Substitutions in a nanobody against a Thermosporothrix metal-sensitive transcriptional repressor

Target sequence: MKEQERYEYLRRQIRKECKRIRQLLRDGVTPEHARTIRRCNQRIAQCVLQLDQCIGRDRTDDILARIYIRLGLVNVNVRSLTPSVIAEIHE

Starting nanobody: QVQLVESGGGLVQAGGSLRLSCAASGSTSISFSVGWYRQAPGKQREVVATSFLLGVINYADSVKGRFTISRDNDKNTVDLQMNNLKPEDTADYYCRAAELRRDGSLKTYWGQGTQVTVSS

A model of the two together, with the target as the first chain:
């Protein structure tokens, strides 16, 4: 019961942050947007770590992959971003 | 067929540094998720550092500020720089990669591990 509620909460939080990243990428990536994406990534990372502890890494990666695919985030790294923006997001 | 090979482990004094590398052979594309895990004798395997698409990076609290995960594009490796090592960092260190398939499923690869021993 408590574990299922935590699982659903973590999934929901990851999806929320990914939607925010998607919107920021659609708006065009400025230095401010890159910093916001970095903070969203940090919150996703915290959720992923907790999911990994609950259900293991393989299943956690499956959940994250499904969310990224549905939101169209898988192919972003290369096509629409400059090297300097990519570096800022990854820093 | 993809095979992950770790290198860089060994014996080091507390306060020292090591750099682990994970090379993928047989494939050019380890793509969705890469990371380092460790397992000390008698303990559960734990995450040390991971990197996902779009710059999602995790560190375990116990290594934050001391360890850095990075990619070396020249060598096609995923590296873990370990600084200010402590005896508690003693473990077998494993590289993991997940390849995202077109149907949305993942194929996971693990390396055989490299031993890190930190003496006091």
């Amino acid at each position: 019961m408590k574990e299922q509620e935590r699982y659903e909460y973590l999934r929901r939080q990851i999806r929320k942050e990914c939607k925010r990243i998607r919107q920021l990428l659609r708006d065009g990536v400025t230095p401010e947007h890159a910093r916001t994406i970095r903070r969203c990534n940090q919150r996703i990372a915290q959720c992923v770590l907790q999911l990994d502890q609950c259900i293991g890494r393989d299943r956690t990666d499956d959940i994250l992959a499904r969310i990224y695919i549905r939101l169209g985030l898988v192919n972003v790294n290369v096509r629409s971003l400059t090297p300097s923006v990519i570096a800022e997001i990854h820093e | 067929q993809v095979q992950l090979v770790e290198s860089g482990g060994g014996l080091v004094q507390a306060g020292g540094s090591l750099r682990l590398s994970c090379a993928a052979s047989g494939s050019t594309s380890i793509s969705f998720s890469v990371g380092w895990y460790r397992q000390a004798p008698g303990k559960q395997r734990e995450v040390v550092a991971t990197s996902f698409l779009l710059g999602v990076i995790n560190y375990a609290d116990s290594v934050k500020g001391r360890f850095t995960i990075s990619r070396d594009n020249d060598k096609n490796t995923v590296d873990l720089q370990m600084n200010n090592l402590k005896p508690e960092d003693t473990a077998d260190y494993y590289c993991r990669a997940a390849e995202l398939r077109r149907d949305g499923s993942l194929k996971t690869y693990w390396g055989q591990g490299t031993q890190v021993t930190v003496s006091s």

The target's site is mostly helical. It combines a charged patch (Arg57, Asp58, Asp61), a largely hydrophobic surface (Leu64, Ala65, Tyr68, Ile69 and the loop residues Leu73 and Val74), and a stretch around Asn41 and Ala45. Numbering is sequential along each chain and follows no antibody scheme. All structures here are predicted, and each outcome comes from comparing modelled interfaces, with nothing measured. Substitutions are made in the parent sequence, the best nanobody so far.

The first variant is F52E + R96N + L106Y. Phe52 in CDR2 touches the target's Val48, Arg57 and Leu64. In CDR3, Arg96 forms salt bridges with the target's Asp58 and Asp61, and Leu106 meets its Asp61 and Ala65. The variant scores far below the parent and cannot be placed reliably. Lost salt bridges may contribute, but the three effects cannot be separated.

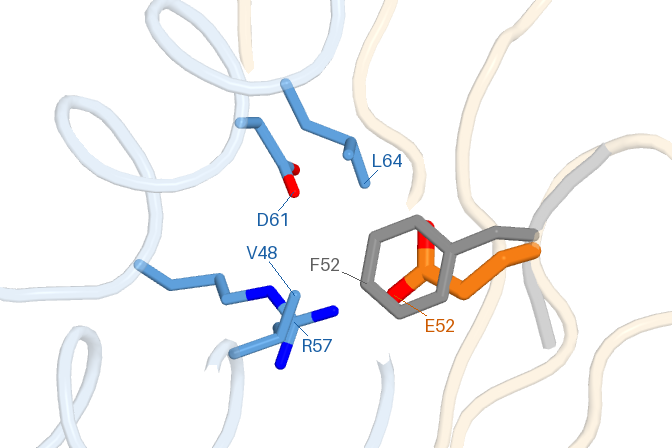
F52E laid onto the parent's pose, with the old side chain gray, the new one orange and the target's Val48, Arg57, Asp61 and Leu64 blue. In every panel, a dashed line is a polar contact in that particular model; the description keeps to bonds found in a majority of the models.

Next comes F32I + S33N + N58L. In CDR1, Phe32 rests against the target's Leu64, Ala65 and Tyr68, while Ser33 grazes its Asp61. Asn58 in CDR2 hydrogen-bonds to the backbone of the target's Ala45. Computed binding goes down, and the pose becomes uncertain. Removing either the aromatic ring or the hydrogen bond could be responsible.

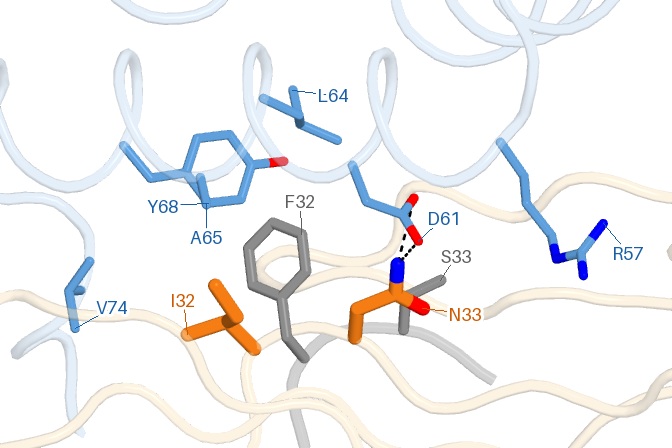
F32I and S33N near the target's Asp61, Leu64, Ala65 and Tyr68.

S33Y + G55S + T108S changes Ser33 again, along with Gly55 in CDR2, which skims the target's Asn41, Ile89 and His90, and Thr108 in CDR3, which hydrogen-bonds to its Asp58. The combination is computed to be strongly unfavorable. With no dependable pose, no single substitution can be blamed.

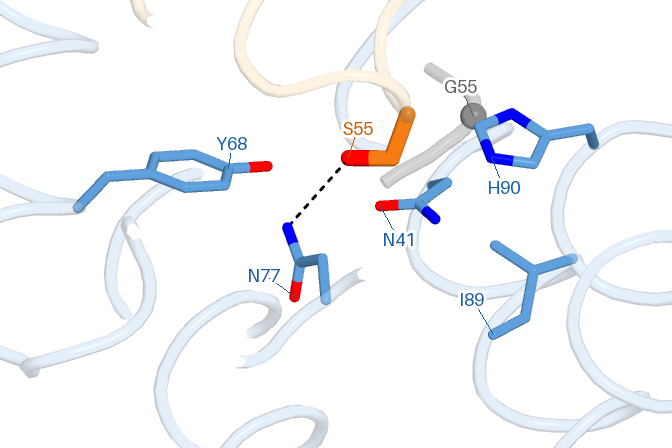
G55S beside the target's Asn41, Ile89 and His90.

S33G alone removes the small side chain near the target's Asp61. It scores below the parent, and its placement is unclear. So faint a contact hardly explains this, though glycine may loosen the loop.

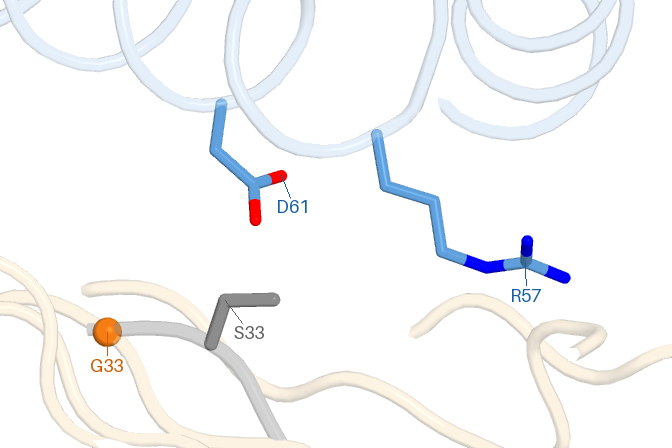
S33G near the target's Arg57 and Asp61.

L100I exchanges isomers at a CDR3 position touching the target's Ile69 and Val74. Computed binding is about level, so the parent stays. Isoleucine keeps both contacts and adds the target's Ala65, while a few contacts elsewhere lapse. Either aliphatic shape seems to suit this patch.

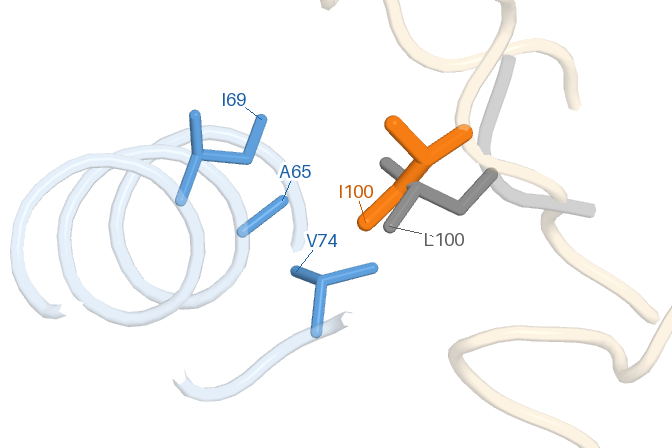
L100I with the target's Ala65, Ile69 and Val74.

S33N by itself puts an amide in place of the hydroxyl near the target's Asp61. It is computed to be unfavorable, with no settled pose. Polarity alone is apparently not enough here, and this substitution could account for the earlier decline of F32I + S33N + N58L.

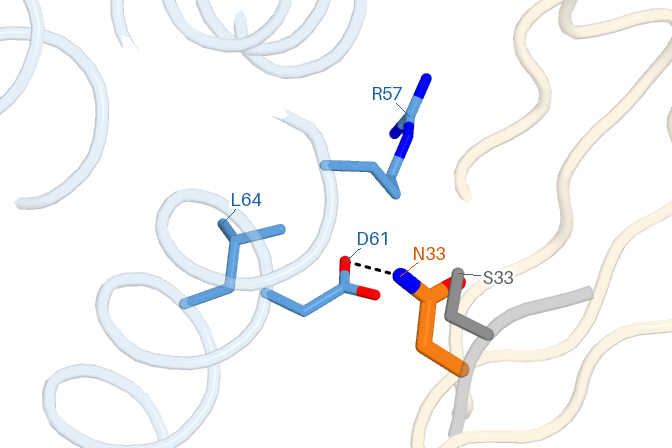
S33N near the target's Arg57, Asp61 and Leu64.

In S31I + L53I + T108Y, Ser31 of CDR1 has no steady contact, Leu53 of CDR2 touches the target's Tyr68 and Val74, and Thr108 hydrogen-bonds to its Asp58. Computed binding goes up sharply, and the variant becomes the parent sequence. Ile31 still has no steady partner, Ile53 keeps Tyr68, and Tyr108 lies against Asp58. The nanobody's Tyr37, Thr50 and Phe52 lose contact with the target's Arg57. These contacts do not explain the gain, and no one substitution can take the credit.

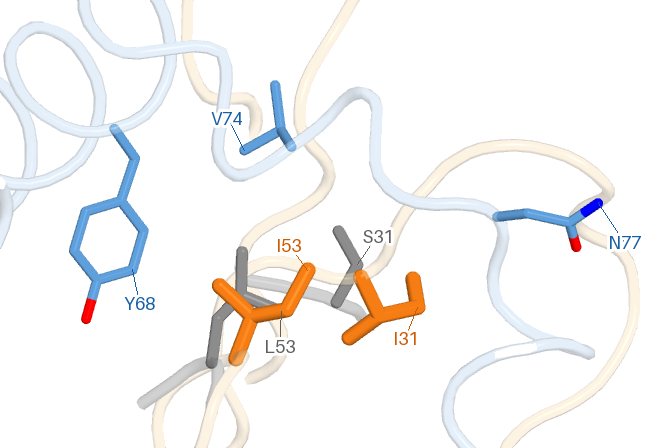
L53I and S31I with the target's Tyr68, Val74 and Asn77.

G55I adds a branched side chain where glycine brushes the target's Asn41, Ile89 and His90. The variant scores far below the new parent and has no trustworthy pose. Branching so close to the backbone may strain the CDR2 loop.

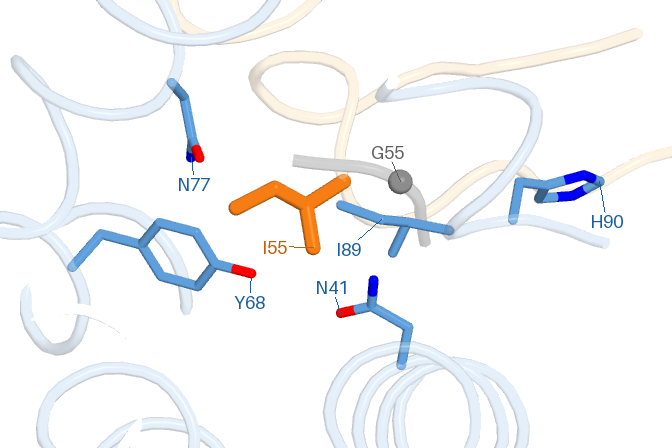
G55I among the target's Asn41, Ile89 and His90.

L54R + V56Y + L100Y replaces three aliphatic residues. In CDR2, Leu54 touches the target's Tyr68 and Leu73 and makes a backbone hydrogen bond to its Asn41, while Val56 meets its Asn41, Ile44 and Ala45. Leu100 covers the target's Ile69 and Val74. Computed binding drops steeply, leaving the pose unresolved. Added charge and bulk probably fit these largely nonpolar surfaces poorly.

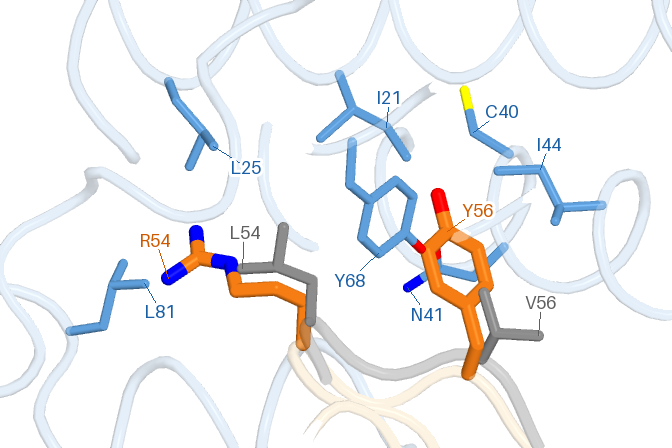
L54R and V56Y laid onto the parent's pose, near the target's Ile21, Asn41, Ile44 and Tyr68.

F52D replaces a ring that by now touches only the target's Leu64. It is computed to be strongly favorable and is carried forward. The pose shifts, and Asp52 hydrogen-bonds to the target's Tyr68. The nanobody's Phe32 now reaches the target's Asp61, and Ser33 hydrogen-bonds to that same residue. A short carboxylate that accepts the tyrosine's hydroxyl probably serves better than an underused ring. The earlier F52E came with two other substitutions, so it says little about acids here.

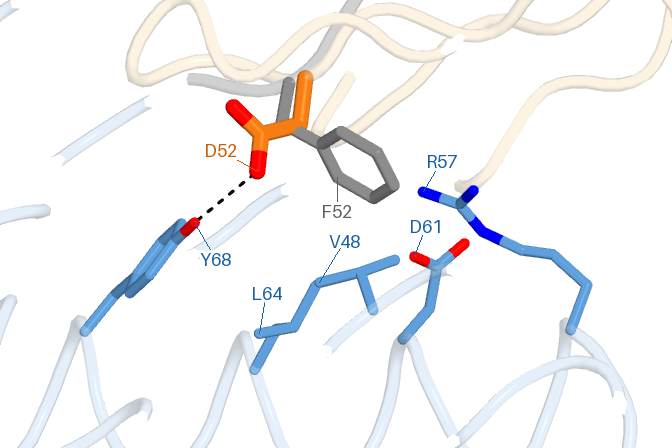
F52D with the target's Arg57, Asp61, Leu64 and Tyr68.

F32G + I53L + L54K alters three neighbors of the target's Tyr68. Phe32 also touches the target's Asp61, Leu64 and Ala65, Ile53 its Val74, and Leu54 its Asn41, Leu73 and Ile86. This variant scores far below the parent, with no reliable placement. Stripping away a ring and putting charge on a hydrophobic surface are both plausible causes.

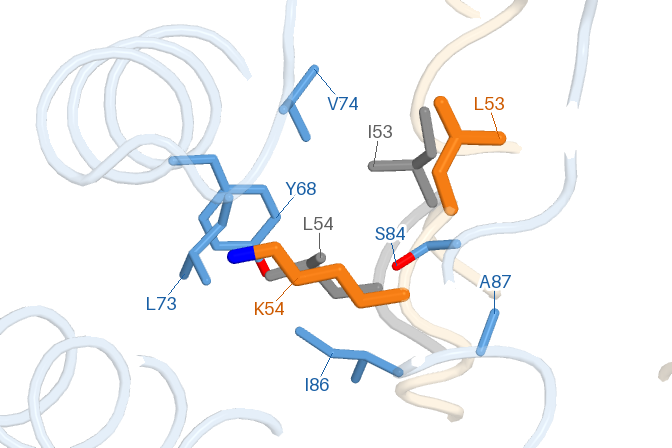
L54K and I53L laid onto the parent's pose, near the target's Tyr68, Leu73, Val74 and Ile86.

S33K replaces the serine now hydrogen-bonded to the target's Asp61. Computed binding goes up, making this the parent sequence. Lys33 lies along Asp61 and forms a salt bridge with it, and the nanobody's Leu54 gains the target's Ile21. Lysine likely succeeds by offering a positive charge that glycine and asparagine lack, although those were tried in an earlier parent.

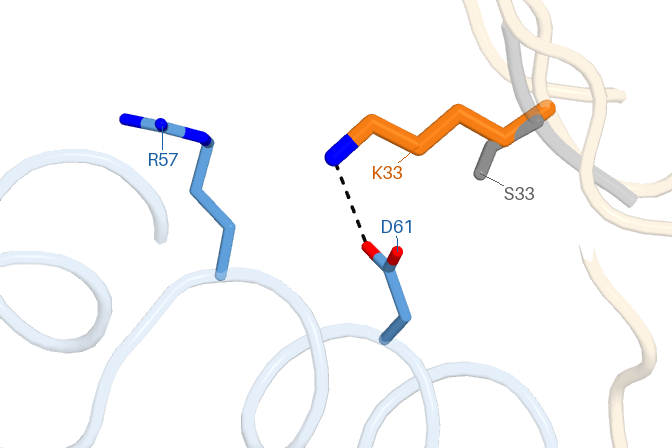
S33K with the target's Arg57 and Asp61.

L100K brings the same amino acid to a position touching the target's Ile69, Val74 and Val76. The result is computed to be very unfavorable, and the pose is left in doubt. Since isoleucine was tolerated, the likely problem is a charge among hydrophobic residues with no acid to pair with.

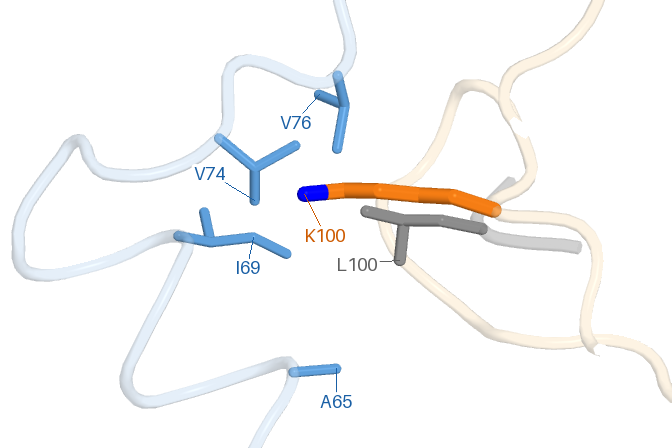
L100K laid onto the parent's pose, with the target's Ala65, Ile69, Val74 and Val76.

N58V removes the amide that hydrogen-bonds to the backbone of the target's Ala45. The variant scores about the same as the parent and is not kept. Val58 touches the target's Ala45 and Leu49, so nonpolar contact, with small gains elsewhere, may offset the lost bond.

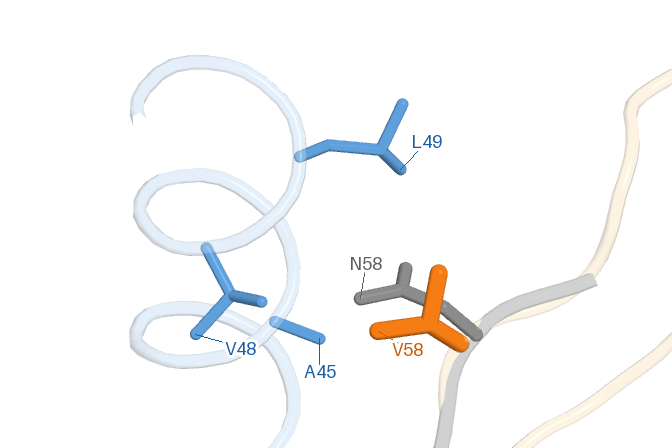
N58V with the target's Ala45, Val48 and Leu49.

G55Q changes a glycine whose backbone now hydrogen-bonds to the target's His90. Computed binding is essentially unchanged, and the parent stays. Gln55 lacks that bond and only grazes the target's Asn41. The position can therefore hold a side chain, perhaps because glutamine is more flexible than isoleucine, or because the pose has since shifted.

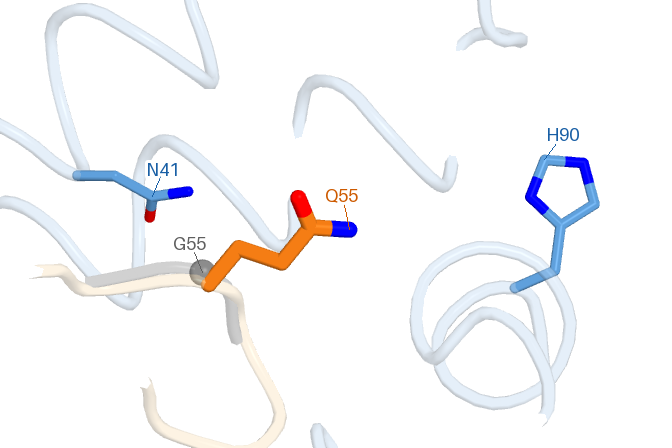
G55Q near the target's Asn41 and His90.

F32L tests on its own the ring that spans the target's Asp61, Leu64, Ala65 and Tyr68. It scores far below the parent, and no clear pose emerges. Leucine is still hydrophobic, so the ring's broad, flat shape probably matters, consistent with the declines of the variants carrying F32I and F32G.

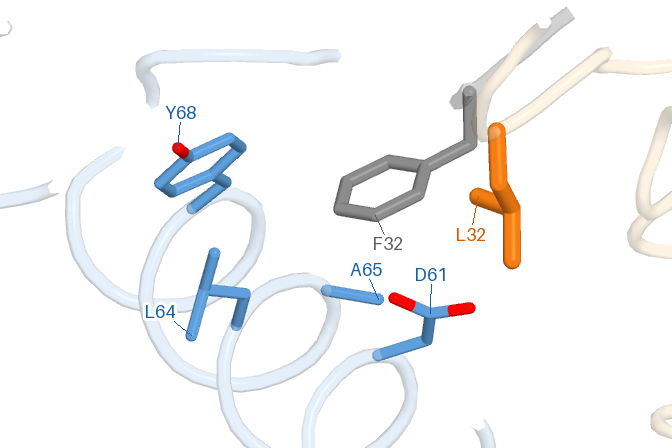
F32L laid onto the parent's pose, with the target's Asp61, Leu64, Ala65 and Tyr68.

G104V adds a side chain in CDR3 where glycine only just reaches the target's Ile69. The effect is computed to be neutral, and the substitution is not kept. Val104 does settle against Ile69, but the nanobody's Leu54, Leu100 and Leu106 each lose a contact, which may cancel the benefit.

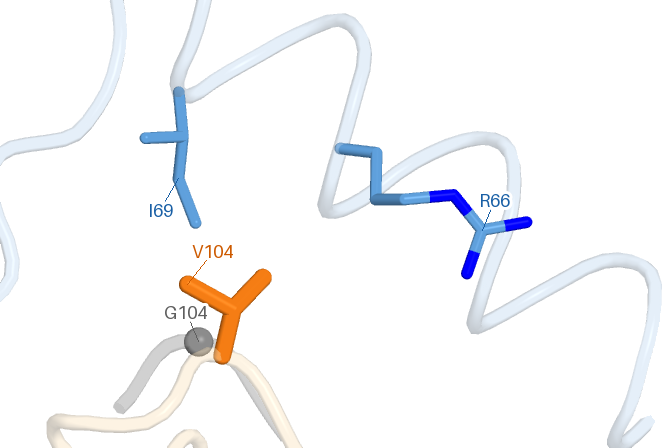
G104V beside the target's Arg66 and Ile69.

The best design carries S31I + S33K + F52D + L53I + T108Y. It scores far above the starting nanobody, and its interface is predicted with confidence.

Final sequence: QVQLVESGGGLVQAGGSLRLSCAASGSTSIIFKVGWYRQAPGKQREVVATSDILGVINYADSVKGRFTISRDNDKNTVDLQMNNLKPEDTADYYCRAAELRRDGSLKYYWGQGTQVTVSS

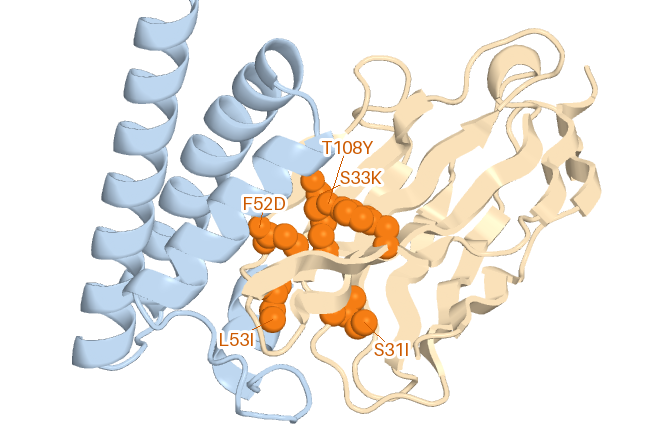
The whole final complex, with the target pale blue, the nanobody pale orange and the side chains that differ from the start as orange spheres.

The predictions favor a nanobody that surrounds the target's Tyr68 with the aromatic ring of Phe32, the short hydrogen-bond acceptor Asp52, and the aliphatic Ile53 and Leu54. They also favor positive charge facing the target's acids, with Lys33 pairing with Asp61 and Arg96 with Asp58. The nanobody's Tyr108 touches both acids, although its own contribution was never isolated. Leucine or isoleucine at position 100 suits the target's hydrophobic patch around Ile69 and Val74, while the nanobody's Val56 covers the target's Ile44 and Ala45. Positions 58 and 104 accept valine without a computed gain.

The predictions weigh against losing the ring at position 32, glycine or asparagine at 33, isoleucine at 55 and lysine at 100. Positive charge at 54 also looks risky, though it was tried only alongside other substitutions.